Student: The target is a GIY-YIG nuclease family protein from Eubacteriales, possibly a single domain of it, with this sequence: MTERQKQLRDAYKAMKPPMGVYIFECLPTGKAYLGAAQDLRGRMNGTRFKLESGFYPCKSLLADWKQYGSEQFRIEVLETLAYDEKDEARTDYREDLEALRDLIAERYPEHEFLRT

The binder is a nanobody, which starts as: QVQLQESGGGLVQAGGSLRLSCAASGRTSGIIVMGWFRQAPGKEREFVAAIQLKGGHTKYVDSVKGRFTISRDNSKNTVYLEMNSLKPEDTAVYYCGAIVRLEGASDYDDEKEYWGQGTQVTVSS

Folding the sequences together gives this model.
Amino acid sequence: MTERQKQLRDAYKAMKPPMGVYIFECLPTGKAYLGAAQDLRGRMNGTRFKLESGFYPCKSLLADWKQYGSEQFRIEVLETLAYDEKDEARTDYREDLEALRDLIAERYPEHEFLRT
Amino acid sequence: QVQLQESGGGLVQAGGSLRLSCAASGRTSGIIVMGWFRQAPGKEREFVAAIQLKGGHTKYVDSVKGRFTISRDNSKNTVYLEMNSLKPEDTAVYYCGAIVRLEGASDYDDEKEYWGQGTQVTVSS
């Protein structure tokens, strides 16, 4: 592999945003809203925008957001999932992401899943 | 499908004022909310203000209430953020956002968000 080929491969990998499992935890109630995303920061930013605007599909989360406010939530990435290096053309990780989310949910006795 | 272009950022002294603009273009008929977020160096992006296009209802983060005003020019698909009594902690990149209800959706569960590229606001002490 030439140095140019290595540079192109590294630039391509840098264009792949971190993917994995994230949480919106309502601290006053202890309820965990768990999601999986192939673009974690994009999904988490978009979720916050919709919640602040009053337009989010998970009505339980929206209700908690309105009642307690954003400052009462723990919003974090819980785990990342590595891209498949053997299949660099692969673009869909939905099943792997949902499997990771399901495993992590065992740590949260009171949880609800957000759309992937 | 929707493009957002921010303008109006710059350097200003504490106590000063700026007016940000965000022009929406493309398939704008489905826009239901427009708003502003900001991101300070080393921090997460945070909500600032939003306006619902139907009815004009507004919402603000507490730290900007009484100082910032969001408004819309319906004839130009443009929203504004009038920022007064600026403080050094208002220093950030300000991002315009829009929520668009997808064409053909039969309910409100299917919305997509769009973001602009951001405009820098710097408030010196």

Numbering each chain sequentially, with no antibody scheme, how does it sit?

Tutor: Every structure and effect on binding here is a computed prediction, not a measurement. The nanobody lies against a helical stretch of the target and the adjoining loop. Its framework residues Phe37 and Trp115, with Ile99 of CDR3, cover target Phe49, while Ile32 and Val33 of CDR1 and Gln52 of CDR2 meet target Phe55. Salt bridges join binder Glu44 to target Arg41, binder Lys59 to target Glu52, binder Asp109 to target Arg115, and binder Glu113 to target Lys50.

Student: Each step mutates the reference, the best design so far. How would you rate p.Glu113Asp as a change to binding?

Tutor: Beneficial, by prediction, so it enters the reference. Both acids at this CDR3 position lie against target Gly46 and form a salt bridge with target Lys50. The shorter aspartate may hold that pairing with less flexibility to lose, though the contacts show no difference.

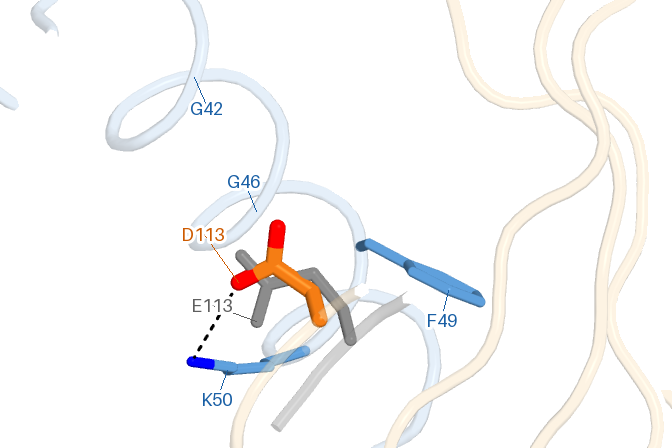
Binder p.Glu113Asp near target Gly46 and Lys50, with the old side chain gray, the new one orange and target residues blue. Dashes in these pictures mark polar contacts in a single prediction; the description keeps to bonds found in a majority of the models.

Student: Suppose I say p.Gly35Asn would impair recognition of the target. True?

Tutor: True, predicted recognition is severely impaired, and the reference stays. Gly35 in CDR1 only grazes target Phe49, and with asparagine the complex cannot be placed reliably. Glycine probably leaves room that the target's ring needs.

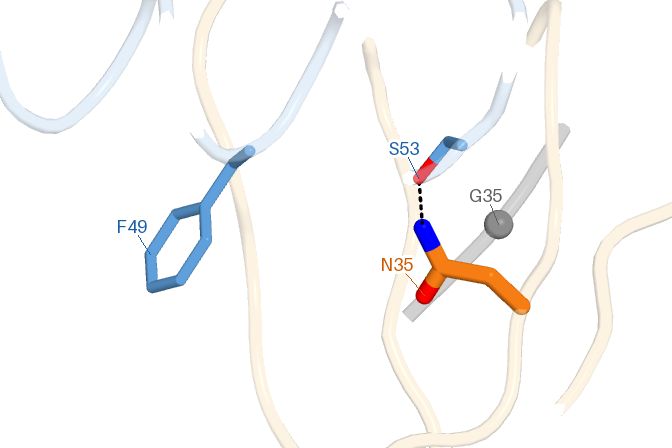
Binder p.Gly35Asn with target Phe49 and Ser53.

Student: Does p.Asp110Leu help, hurt or make no difference?

Tutor: It is neutral in the prediction and is not kept. Neither residue at this CDR3 position holds a lasting contact with the target here, so trading charge for a hydrophobic side chain seems to matter little.

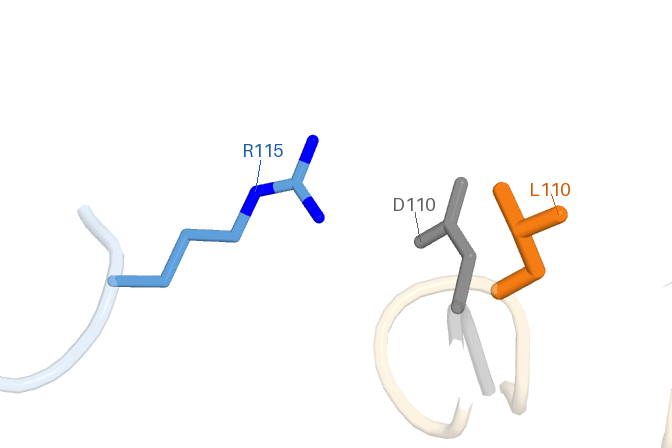
Binder p.Asp110Leu with target Arg115.

Student: Does the p.Ile99Leu variant gain or lose affinity?

Tutor: It gains predicted affinity and becomes the reference. Leucine, like isoleucine, rests against target Phe49 and Lys50. It is the same size but branches farther from the backbone, which may fit better between the ring and the lysine's hydrocarbon stem.

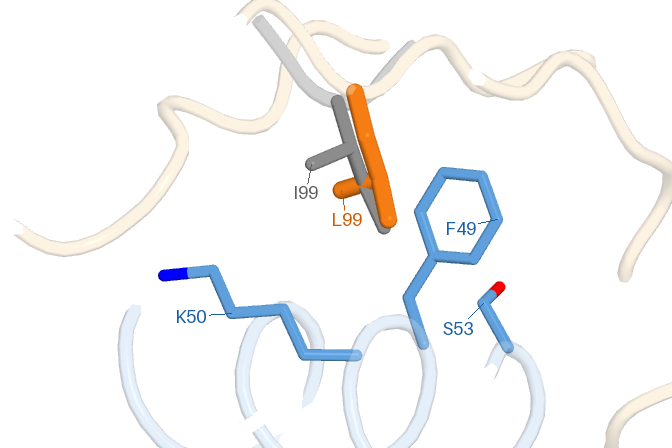
Binder p.Ile99Leu with target Phe49, Lys50 and Ser53.

Student: I claim p.Asp109Phe makes a better binder than the reference. Do you agree?

Tutor: I disagree; it is predicted to bind far worse and is dropped. By now Asp109 in CDR3 only brushes target Arg115. Phenylalanine instead meets target Phe55, and binder Glu44 gains a salt bridge with target Arg48. Those look like gains, so the contacts leave the loss unexplained.

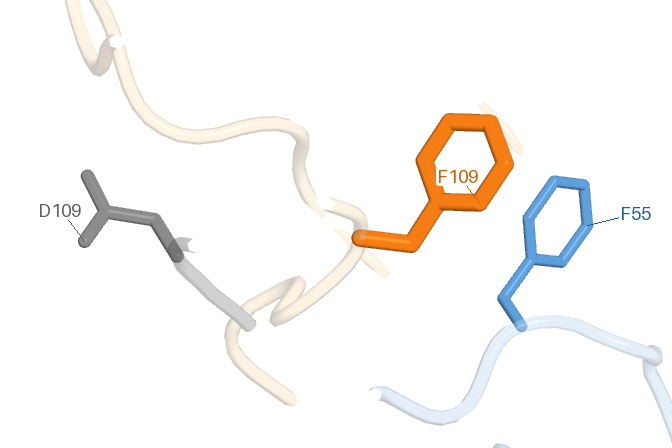
Binder p.Asp109Phe with target Phe55, the old binder superimposed on the new pose.

Student: Does p.Gly97Asn compromise binding?

Tutor: Yes, heavily, according to the prediction, so glycine stays. Gly97, at the base of CDR3, makes only glancing contact with target Phe49, and the asparagine variant finds no dependable binding arrangement. As at binder position 35, a side chain may crowd the ring.

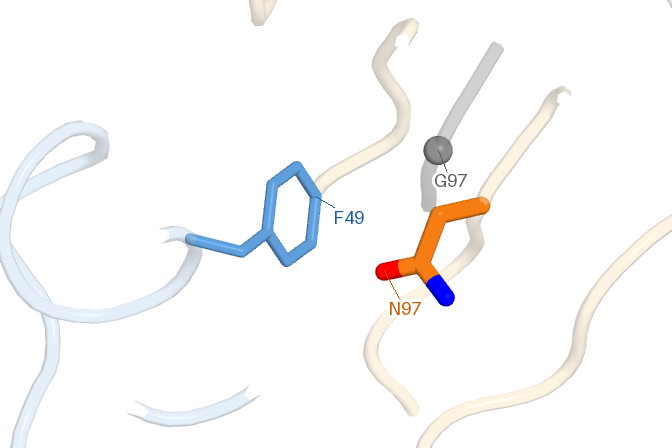
Binder p.Gly97Asn with target Phe49.

Student: What is your rating of p.Glu111Val?

Tutor: Most likely beneficial, as modelled, and it joins the reference. Glu111 in CDR3 offers a backbone hydrogen bond to target Lys50. Valine preserves it and adds close contact with target Lys50 and Phe55, while binder Asp109 also comes against Phe55. A compact hydrophobic group apparently suits this spot better than an acid, despite the nearby lysine.

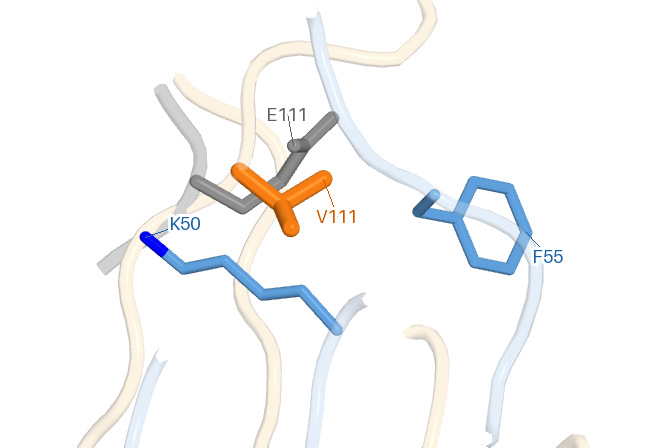
Binder p.Glu111Val with target Lys50 and Phe55.

Student: Is it true that p.Leu99Gln would impair recognition?

Tutor: It is; predicted recognition falls sharply, and leucine stays. Glutamine still touches target Phe49 and Lys50, and adds hydrogen bonds to the Phe49 backbone and target Ser53. However, binder Val111 loses its backbone bond to Lys50, and both it and binder Asp109 come away from target Phe55. The new polar bonds seem to come at the expense of the surrounding loop's fit.

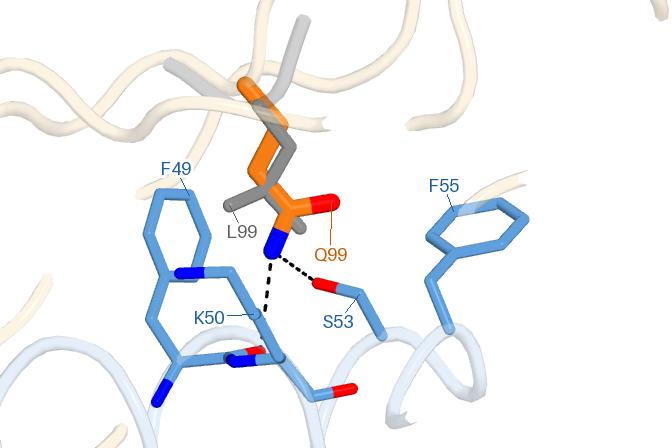
Binder p.Leu99Gln with target Phe49, Lys50, Ser53 and Phe55.

Student: Is p.Ile32Leu helpful, harmful or neutral?

Tutor: Neutral, as computed, so the reference is unchanged. Either side chain at this CDR1 position leans on target Phe55, suggesting that the exact branching matters little. Binder Asp109 loses its contact with that ring, at no evident cost.

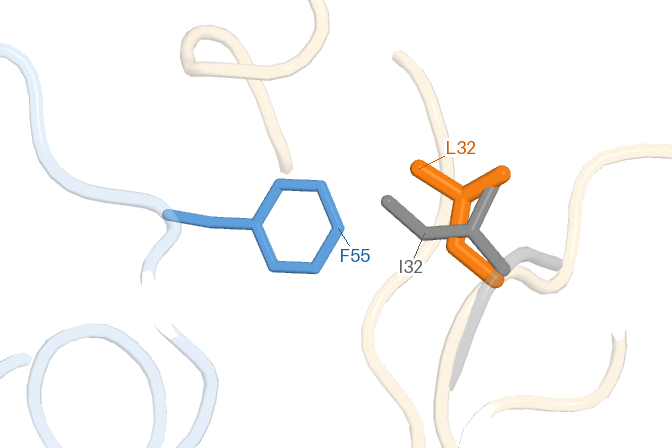
Binder p.Ile32Leu with target Phe55.

Student: Is affinity gained or lost with p.Asp109Glu?

Tutor: Neither; predicted affinity is conserved, and aspartate stays. In the current reference, Asp109 lies against target Phe55 and Tyr56 and forms a salt bridge with target Lys59. Glutamate keeps all this and also nestles against that lysine, so the site appears to accept either length of acid.

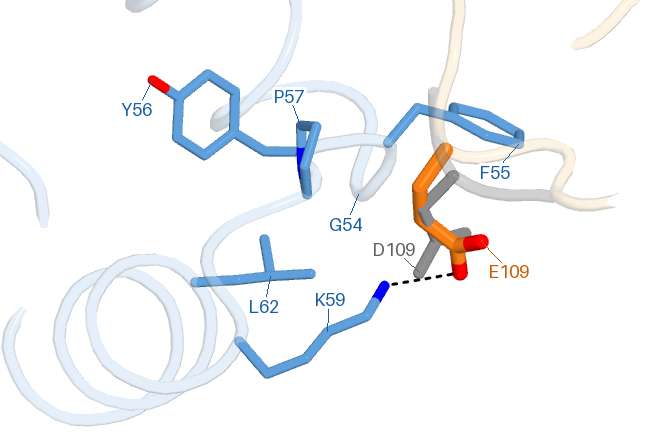
Binder p.Asp109Glu with target Phe55, Tyr56, Pro57 and Lys59.

Student: My claim is that p.Asp109Trp binds better than the reference. Agree or disagree?

Tutor: Disagree; it is predicted to be about equal and is not adopted. Tryptophan gives up the salt bridge but lies against target Phe55, Tyr56 and Lys59, with a hydrogen bond between its backbone and that of Tyr56. These may offset the lost charge pair. Bulk alone therefore seems a poor explanation for phenylalanine's result here, although that mutation precedes Val111.

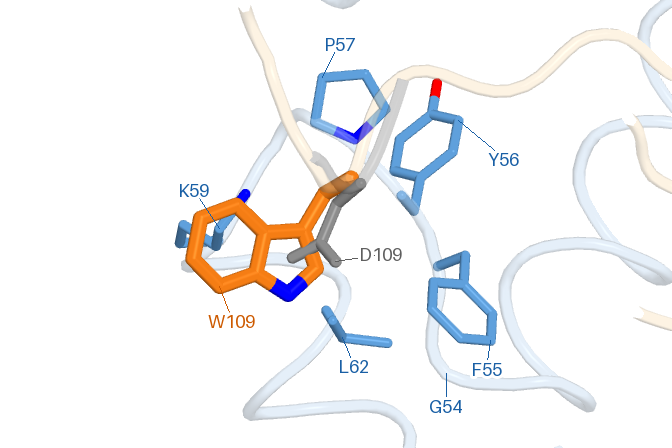
Binder p.Asp109Trp with target Phe55, Tyr56, Pro57 and Lys59.

Student: Is binding compromised by p.Leu99Phe?

Tutor: Yes, predicted binding is far worse, so leucine remains. Where leucine fits against target Phe49 and Lys50, phenylalanine leaves the complex without a trustworthy pose. Being hydrophobic is apparently not enough, and the rigid ring may be too large.

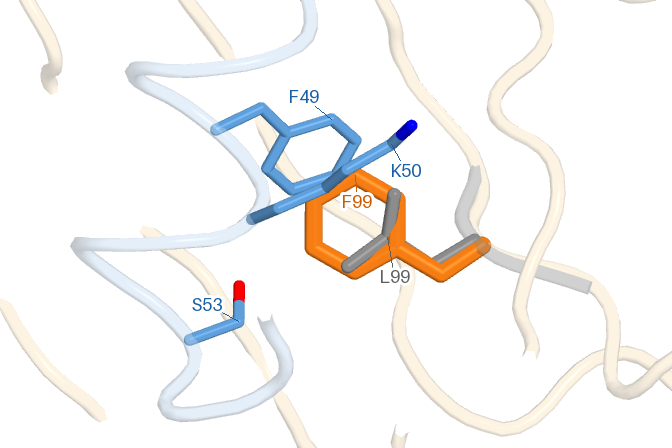
Binder p.Leu99Phe with target Phe49, Lys50 and Ser53, the variant overlaid on the earlier design's pose.

Student: How does p.Gln52Trp rate?

Tutor: Most likely neutral for predicted binding, and it is not carried forward. Binder Gln52 now only skims target Ser53 and Phe55. Tryptophan presses against both and hydrogen-bonds to the Ser53 backbone. The contacts do not reveal why this brings no gain.

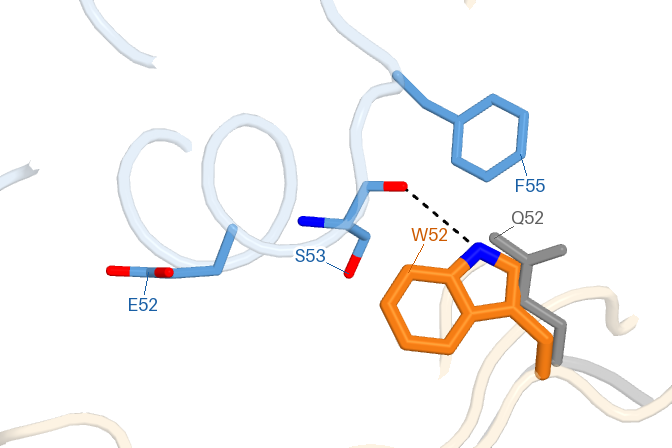
Binder p.Gln52Trp with target Glu52, Ser53 and Phe55.

Student: True or false: p.Gly97Asp would impair recognition?

Tutor: True, and greatly so in the prediction; the reference stands. Glycine's light touch on target Phe49 gives way to a complex with no reliable arrangement. Since neutral asparagine does the same, lack of room or dislike of polar groups is a likelier cause than charge alone.

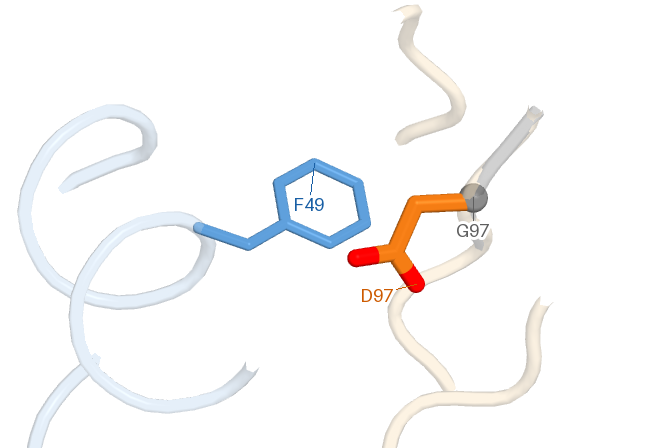
Binder p.Gly97Asp with target Phe49, the variant overlaid on the earlier design's pose.

Student: Would p.Val111Phe help, hurt or be neutral?

Tutor: It hurts predicted binding, so valine is retained. Phenylalanine keeps the backbone hydrogen bond to target Lys50 and the contact with target Phe55, but loses valine's snug fit against the lysine. Valine's advantage over both glutamate and phenylalanine may be that it fits against both neighbours at once.

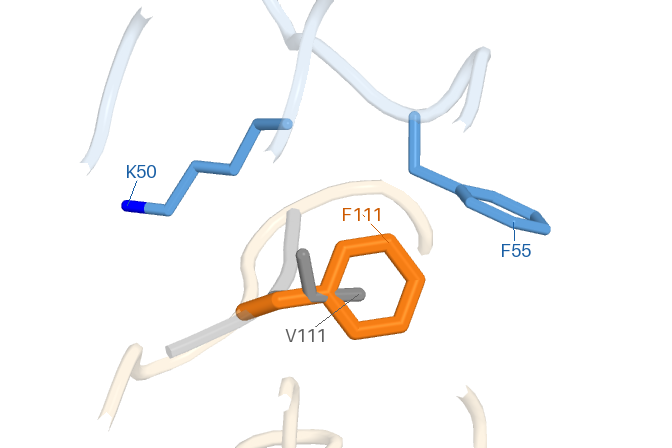
Binder p.Val111Phe with target Lys50 and Phe55.

Student: Does p.Leu99Arg raise or lower affinity?

Tutor: It lowers predicted affinity greatly and is set aside. Leucine's contacts with target Phe49 and Lys50 are replaced by no credible docking arrangement. A long, positive side chain plausibly suits neither the restricted hydrophobic space nor the neighbouring lysine.

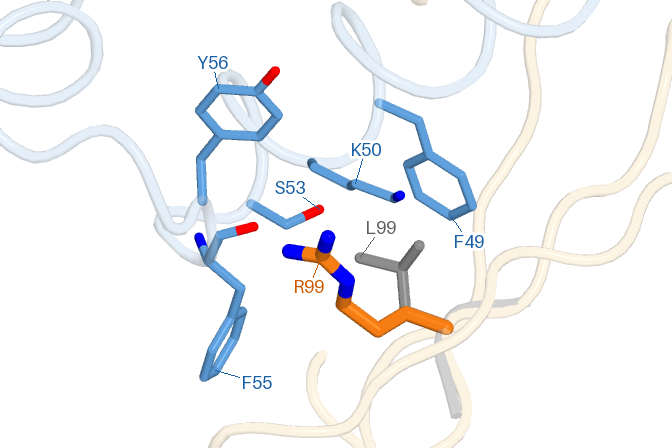
Binder p.Leu99Arg with target Phe49, Lys50, Ser53 and Phe55, the variant overlaid on the earlier design's pose.

Student: Would you agree that p.Val33Leu makes a better binder?

Tutor: No, it is predicted to bind far worse, and valine stays. Val33 in CDR1 touches target Phe49, Ser53 and Phe55. Leucine keeps the first two but loses Phe55, as does binder Val111. The longer side chain may nudge that ring away from its partners.

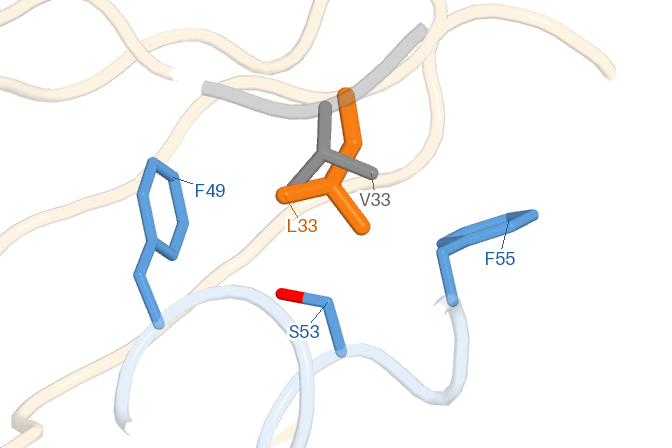
Binder p.Val33Leu with target Phe49, Ser53 and Phe55.

Student: Which design comes out best overall?

Tutor: The one carrying p.Ile99Leu/p.Glu111Val/p.Glu113Asp, all in CDR3. It is predicted to bind far better than the start, with a confidently modelled interface. Its sequence is: QVQLQESGGGLVQAGGSLRLSCAASGRTSGIIVMGWFRQAPGKEREFVAAIQLKGGHTKYVDSVKGRFTISRDNSKNTVYLEMNSLKPEDTAVYYCGALVRLEGASDYDDVKDYWGQGTQVTVSS

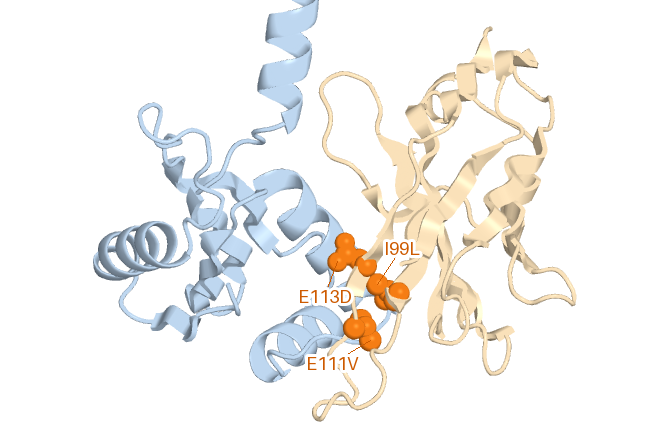
The whole final complex, with the target pale blue, the binder pale orange and side chains that differ from the start as orange spheres.

Student: So what does this target want from a binder?

Tutor: The predictions favor a close, mostly hydrophobic fit around target Phe49, Lys50 and Phe55. On the binder, that means leucine at 99, valine at 33 and 111, and isoleucine or leucine at 32. Glycine at 35 and 97 seems to leave room for target Phe49, which framework Phe37 and Trp115 also cover.

Around this core they favor complementary charges, notably binder Asp113 against target Lys50. In the final model, binder Glu44 also pairs with target Arg41 and Arg48, binder Lys59 with target Glu52, binder Asp107 and Asp109 with target Lys59, and binder Asp110 with target Arg115. Not all appear essential, since leucine at binder 110 and tryptophan at 109 are each tolerated where tried.

The predictions argue against polar side chains at binder 35 and 97, polar or aromatic ones at 99, larger ones at 33 and 111, and, less explicably, phenylalanine at 109. Extra contacts alone do not make a design better, especially when they loosen its hold on target Lys50 and Phe55.